User: The target is a DUF4183 domain-containing protein from Paenibacillus.

Target: MGLQGPAGIQGLIGPQGPIGMPGPIGPPGPQGPPGELSNVIVIPEVNRYVYTLTTDLVLTSPVIIAADQFVDDAGVSSSVFSGLGINCFHNLFINGILQRGNIYSAVPHGLTLHALGGTLYSGTPIALETIQLNVKIY

Starting minibinder: QNYSYNEAFMDDIKDMLDPMENNPDESKPYKDILEDYLEPVSQIVAEDPKPKYIKIKERIEKILAAQ

Modelled complex:
């Protein structure tokens, strides 16, 4: 569940007075009943892209790995990662360990590992999982 | 969420670009990736047009134009 995290502040100094206003509006009417949802289903599309390192990667600077270096669950390499659109989220696993979202960036043609220091050794699997949530109304 | 750390993201883009500008042949394999990054960089610039961020966008555009 997403969080809102705004700084709560205020009710500050009264500003200068408002512009002259029309007369008071009557109270709002009662709230209407809750709306009725149509038939809605959510169909997830999940893709997994794995690249097993063939060399050591030293993360003293950002490292770019092209999407075509990864293979999906069918063993197929594509030029792009699917499932990076607006109704999507993704996870990165390095050696089976889920990574925080601020250590990488994923775009359709590639994965960038940010410069966090350290070394990823040859044989390490890097897996990007993308999840697209498709809403169907019928 | 990837964009909640715009300053850190833009610093990482800058570091990615530095070697490409010094050696133009090094940017050639990354054309499509750089094009992909132009959209989120442009969005950050549109929402917060700091000179530093505008310069990063212009650097991406210059590298792409040189190809």
């Amino acid at each position: 569940m997403g969080l809102q995290g705004p700084a709560g502040i205020q009710g500050l100094i009264g500003p200068q007075g408002p512009i002259g206003m029309p007369g008071p509006i009557g109270p709002p009417g009662p709230q209407g009943p809750p709306g009725e949802l149509s038939n809605v289903i959510v169909i997830p599309e999940v893709n997994r892209y794995v690249y097993t390192l063939t060399t050591d990667l030293v993360l003293t600077s950002p490292v770019i790995i092209a999407a075509d270096q990864f293979v999906d669950d069918a063993g197929v390499s594509s030029s792009v990662f699917s499932g990076l659109g607006i109704n999507c989220f993704h996870n990165l696993f390095i050696n089976g360990i889920l990574q925080r979202g601020n250590i990488y960036s994923a775009v359709p043609h590639g994965l960038t590992l940010h410069a966090l220091g350290g070394t990823l050794y040859s044989g390490t699997p890097i897996a990007l999982e993308t999840i697209q949530l498709n809403v169907k109304i019928y | 969420q990837n964009y909640s750390y715009n300053e850190a993201f833009m610093d990482d883009i800058k570091d990615m670009l530095d070697p490409m500008e010094n050696n133009p042949d090094e940017s050639k394999p990354y054309k499509d990736i750089l094009e992909d990054y132009l959209e989120p960089v442009s969005q950050i610039v549109a929402e917060d047009p700091k000179p530093k961020y505008i310069k990063i966008k212009e650097r991406i555009e210059k590298i792409l134009a040189a190809q």

All structures and binding effects here are computed, and none has been tested experimentally.

The first candidate is Tyr30→Lys/Asp36→Phe. Binder Tyr30 rests against target Ile64, while Asp36 touches target Val107 and Pro108 and hydrogen-bonds to His109, including its backbone. What happens?

Reply: It ranks far lower, with no reliable placement on the target. Phenylalanine cannot make those hydrogen bonds, and lysine puts charge beside nonpolar Ile64; either could be responsible.

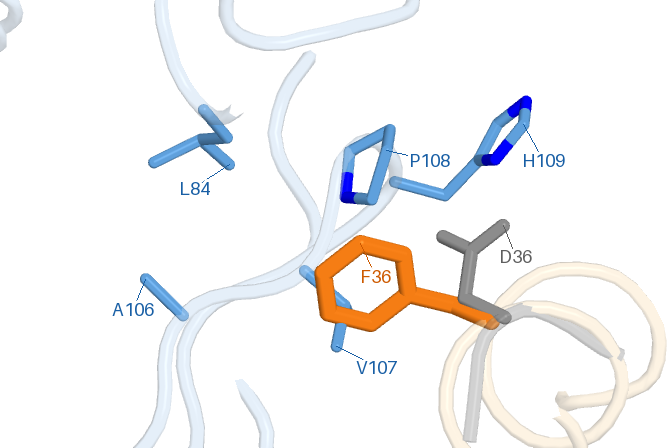
Asp36→Phe is overlaid near target Val107, Pro108 and His109, with the old side chain gray, the new one orange and target residues blue. Dashes in these pictures mark polar contacts in a single prediction; the text goes by what most predictions agree on, which may be fewer bonds.

User: What about Asp15→Pro/Met20→Ile/Asp32→Glu/Tyr37→Phe? The first three contact target Pro62, Ile64 (faintly) and His109, respectively. Tyr37 meets target Ser105 and Val107 and hydrogen-bonds to Thr112.

Reply: Predicted affinity falls sharply, and the binding arrangement becomes uncertain. Proline may disrupt helix 1, though the replacements cannot be separated.

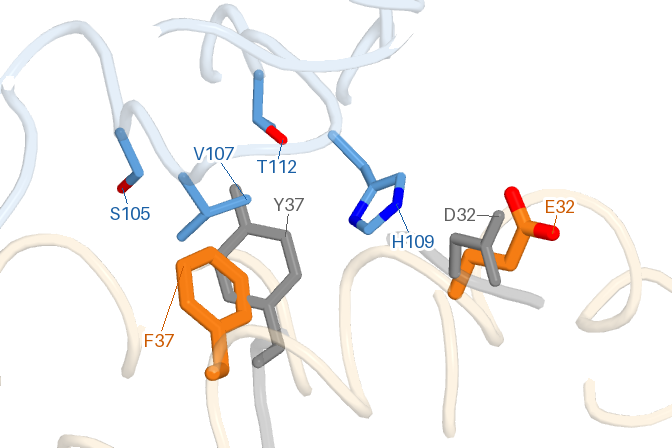
Tyr37→Phe and Asp32→Glu appear with target Ser105, Val107, His109 and Thr112.

User: And Gln1→Asn/Asp12→Ala? Gln1 has no lasting contact; Asp12, in helix 1, hydrogen-bonds to target His114.

Reply: Computed binding goes up, making this the working design. Ala12 touches His114 without the hydrogen bond, and Asn1 stays free. The binder shifts, bringing its Phe9 against target Ser105 and its Met16 against target Pro62. A smaller, uncharged residue 12 may let the helix settle better, although its effect is not isolated.

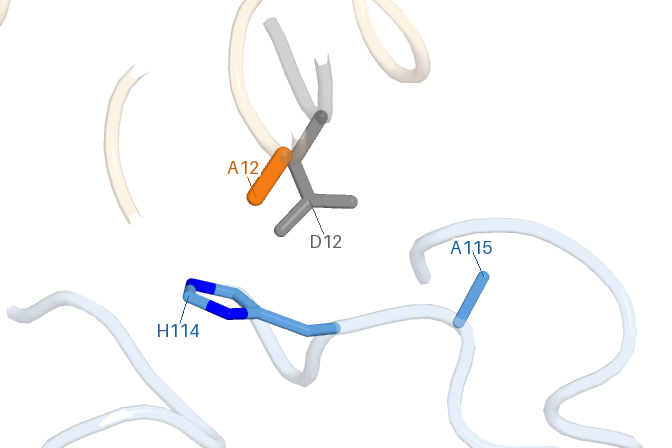
Asp12→Ala is shown beside target His114 and Ala115.

User: How does Tyr30→Trp/Tyr37→Asn fare? These tyrosines cover target Ile64 and the Ser105, Val107 and Thr112 patch, respectively.

Reply: It is predicted to impair binding severely, leaving no dependable bound structure. Asparagine probably covers Val107 poorly, and tryptophan may not fit at 30.

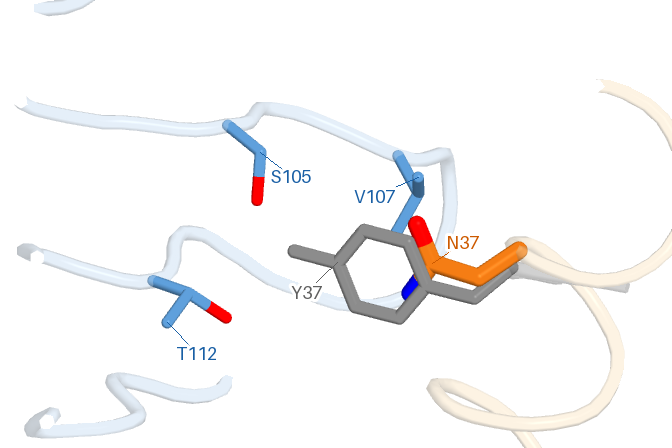
Tyr37→Asn is drawn with target Ser105, Val107 and Thr112.

User: Next is Phe9→Tyr/Asp15→Phe, in helix 1, where Phe9 touches target Ser105 and Asp15 touches Pro62.

Reply: This candidate ranks much lower and cannot be placed with confidence. Both side chains grow, so crowding is plausible.

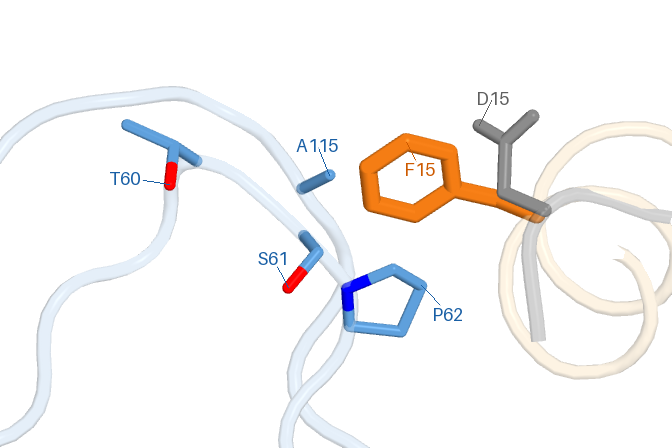
Asp15→Phe is overlaid near target Thr60, Ser61, Pro62 and Ala115.

User: What of Asp15→Glu/Asp32→Glu/Asp36→Pro/Tyr37→Met? Asp15 meets target Pro62, Asp32 and Asp36 meet His109, and Tyr37 lies on Val107.

Reply: Computed binding goes down steeply, with no clear docking position. Proline forfeits the hydrogen bonds of Asp36 and may bend helix 3, but the other replacements could contribute.

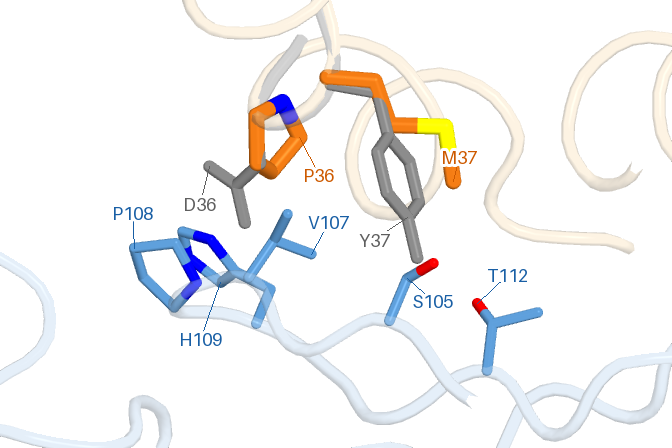
Asp36→Pro and Tyr37→Met are overlaid near target Ser105, Val107, Pro108, His109 and Thr112.

User: And Tyr5→Leu/Met16→Tyr? Loop residue Tyr5 touches target Asn102, and Met16 spans Pro62 and Ile64.

Reply: The pair is predicted to be very damaging, and no trustworthy complex emerges. Position 5 may need its ring, or a rigid tyrosine may be too bulky at 16.

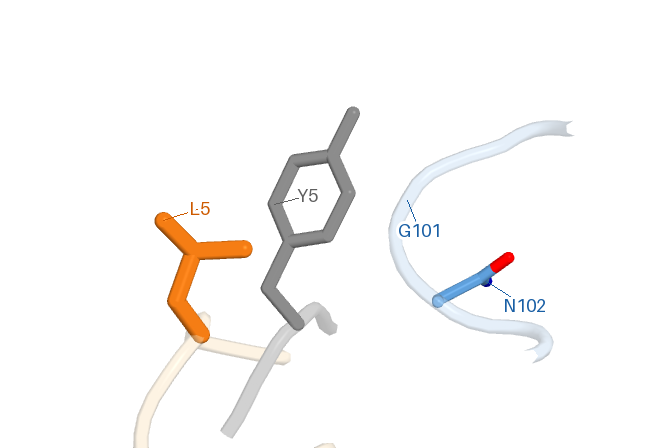
Tyr5→Leu appears beside target Gly101 and Asn102.

User: What does Tyr37→Trp/Pro40→Met do in helix 3? Tyr37 contacts target Ser105, Val107 and Thr112, while Pro40 has no consistent partner.

Reply: Predicted affinity rises greatly, and this becomes the working design. Trp37 bridges target Ile64 and Val107, and Met40 also reaches Val107. As the binder shifts, its Tyr5 gains target Gly101 and its Ile33 leaves target Gly110. Burying more nonpolar surface apparently outweighs losing the Thr112 hydrogen bond, and removing proline may also steady the helix.

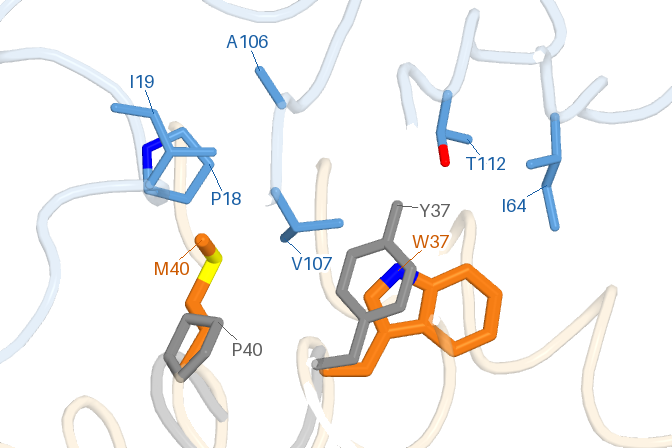
Tyr37→Trp and Pro40→Met are shown with target residues including Ile64, Val107 and Thr112.

User: How about Asp32→Ser/Asp36→Glu? Both aspartates contact target His109, Asp36 through hydrogen bonds.

Reply: It ranks far below the working design, without a credible bound position. Glutamate keeps the charge, but its extra length may misalign the hydrogen bonds. Ser32 could also matter.

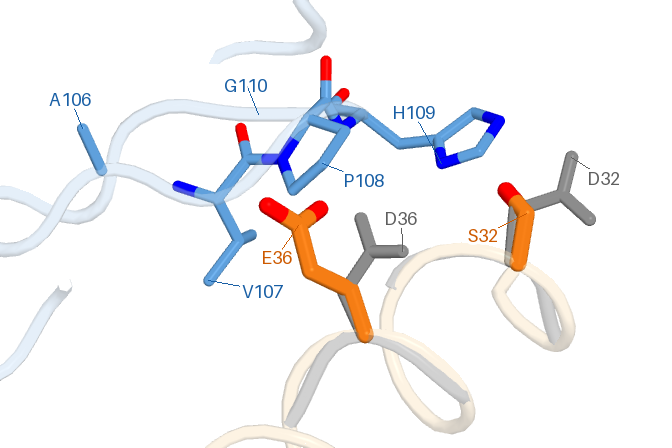
Asp36→Glu and Asp32→Ser are overlaid on the target stretch from Ala106 to Gly110.

User: Consider Tyr5→Asn/Ala12→Pro. Tyr5 now lies against target Gln16, Gly17, Pro18, Gly101 and Asn102; Ala12 touches target Pro62 and His114.

Reply: Computed binding goes down. Asn5 holds no lasting contact, and Pro12 keeps target His114 but trades Pro62 for Tyr104. Binder Phe9 gains target Val107 and binder Ile33 regains Gly110, while Met40 loses Val107. Losing the broad tyrosine ring and straining helix 1 are both plausible causes.

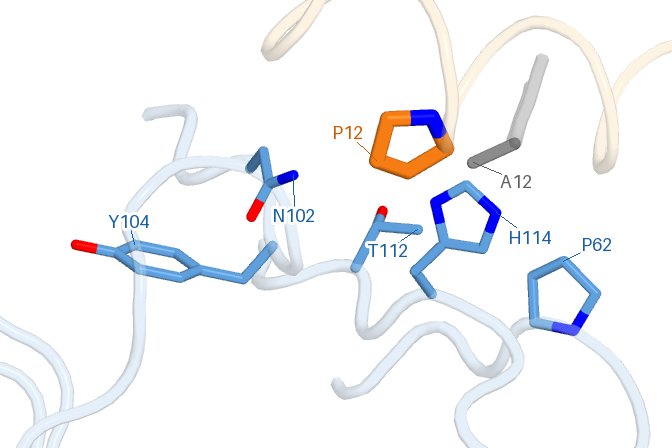
Ala12→Pro is drawn among target Pro62, Asn102, Tyr104, Thr112 and His114.

User: What about Ala8→Gln/Phe9→Gln, which touch target Asn102 and Ser105, respectively?

Reply: Predicted affinity falls. Each glutamine hydrogen-bonds to that same partner, but the binder moves and its Met40 leaves target Val107. The new bonds probably cannot repay the lost nonpolar packing, since polar groups give up water to form them.

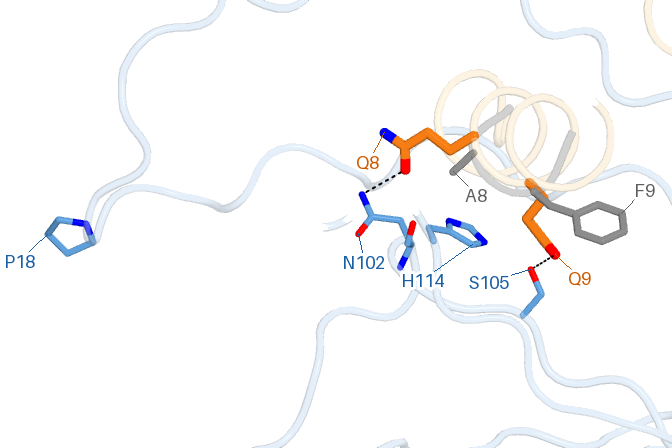
Phe9→Gln and Ala8→Gln appear with target Pro18, Asn102, Ser105 and His114.

User: And Asp32→Glu/Asp36→Phe, again at the aspartates facing target His109?

Reply: This is predicted to impair binding heavily, and the placement is unresolved. Every candidate replacing Asp36 has ranked far lower, suggesting its hydrogen bonds matter, though it never changes alone.

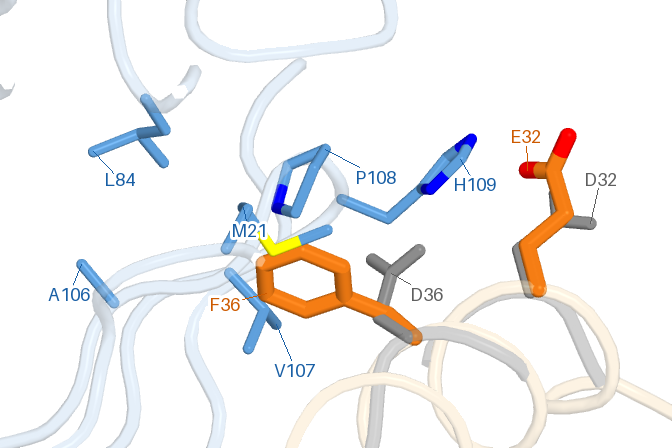
Asp36→Phe and Asp32→Glu are overlaid near target residues including Val107, Pro108 and His109.

User: Further along helix 3 is Gln43→Phe/Glu47→Gln. Gln43 touches target Pro22, and Glu47 has no regular partner. What is predicted?

Reply: The candidate ranks much lower, and the binder docks differently. Neither new residue keeps a target contact, so the local interactions do not explain so large a drop.

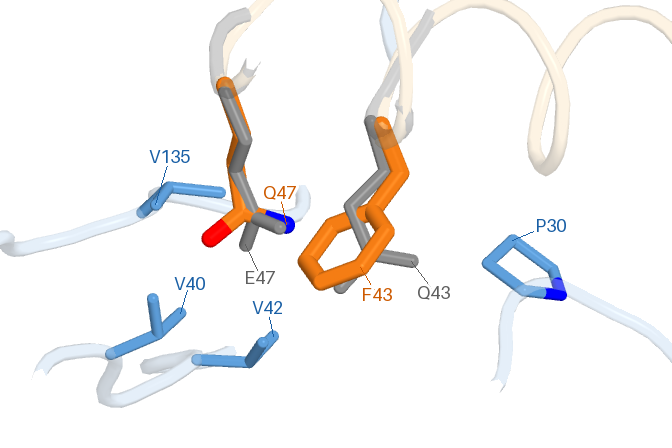
Gln43→Phe and Glu47→Gln are shown with target Pro30, Val40, Val42 and Val135.

User: How does Phe9→His/Glu47→Leu compare? Phe9 sits on target Ser105, while Glu47 is free.

Reply: Computed binding goes down a long way. His9 hydrogen-bonds to the backbone of target Gly101 and Tyr104, and Leu47 reaches target Ile86. Binder Tyr5 swaps target Asn102 for a hydrogen bond to His90, and binder Ile33 regains Gly110. However, binder Asp15 and Trp37 lose target Pro62 and Ile64, so the new contacts seem to draw the binder off its nonpolar patch.

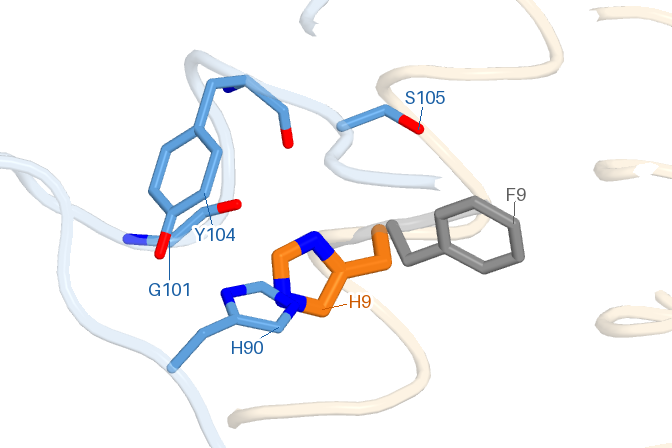
Phe9→His is drawn with target His90, Gly101, Tyr104 and Ser105.

User: What about Tyr5→Arg/Ala12→Lys/Asp32→Lys/Ile44→Val? The first three contact the target around Asn102, His114 and His109, respectively; Ile44 has no persistent contact.

Reply: Predicted affinity falls drastically, with no convincing bound arrangement. Long, positively charged side chains may suit this largely uncharged surface poorly, but none can be singled out.

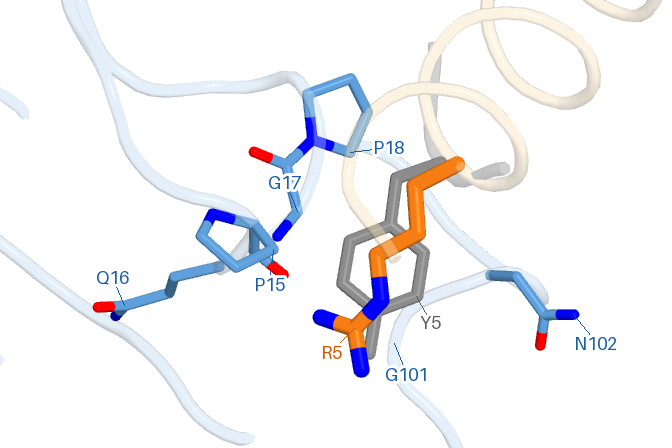
Tyr5→Arg is overlaid near target Pro15, Gln16, Gly17, Pro18, Gly101 and Asn102.

User: And Asp15→Ser/Met16→Leu/Pro19→Thr/Asp32→Pro? Asp15 touches target Pro62, Met16 touches Pro62 and Ile64, Pro19 has no partner, and Asp32 meets target His109.

Reply: The set is predicted to be advantageous and becomes the working design. The binder shifts slightly or resettles with Ser15, Leu16 and Pro32 keeping the same partners and Thr19 still free, so the contacts alone do not explain the gain. Leucine may fit the nonpolar patch well, and removing Pro19 may regularize helix 1, whereas proline is easier to accommodate near a helix's start, as at 32.

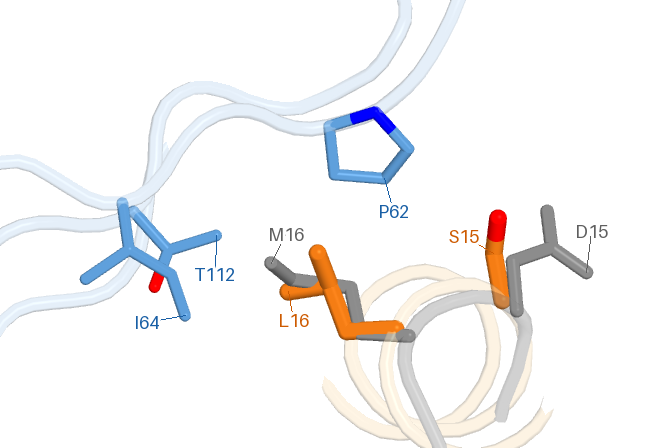
Met16→Leu and Asp15→Ser appear with target Pro62, Ile64 and Thr112.

User: Which design ranks highest overall?

Reply: That one, which ranks far above the start and has a confidently modeled interface. It carries Gln1→Asn/Asp12→Ala/Asp15→Ser/Met16→Leu/Pro19→Thr/Asp32→Pro/Tyr37→Trp/Pro40→Met.

Final design: NNYSYNEAFMDAIKSLLDTMENNPDESKPYKPILEDWLEMVSQIVAEDPKPKYIKIKERIEKILAAQ

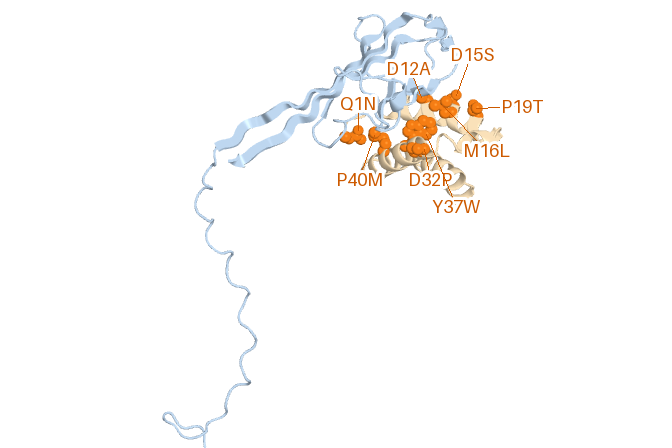
The final complex shows the target in pale blue and the binder in pale orange, with side chains that differ from the start as orange spheres.

User: What does this target want from a binder?

Reply: The predictions favor nonpolar coverage of target Pro62, Ile64 and Val107, supplied by binder Leu16, Tyr30, Trp37 and Met40. Beside that patch, they favor keeping binder Asp36 hydrogen-bonded to target His109, supported by Pro32 and Ile33. Along helix 1 and the preceding loop, they favor aromatic Tyr5 against target Gly101 and Asn102, Phe9 against target Ser105, and small residues at binder positions 12 and 15.

They disfavor replacing Asp36, even with glutamate, adding proline within helix 1, introducing long positive side chains at the interface, and trading nonpolar packing for extra hydrogen bonds. Because every candidate combines replacements, these preferences at individual positions remain inferences.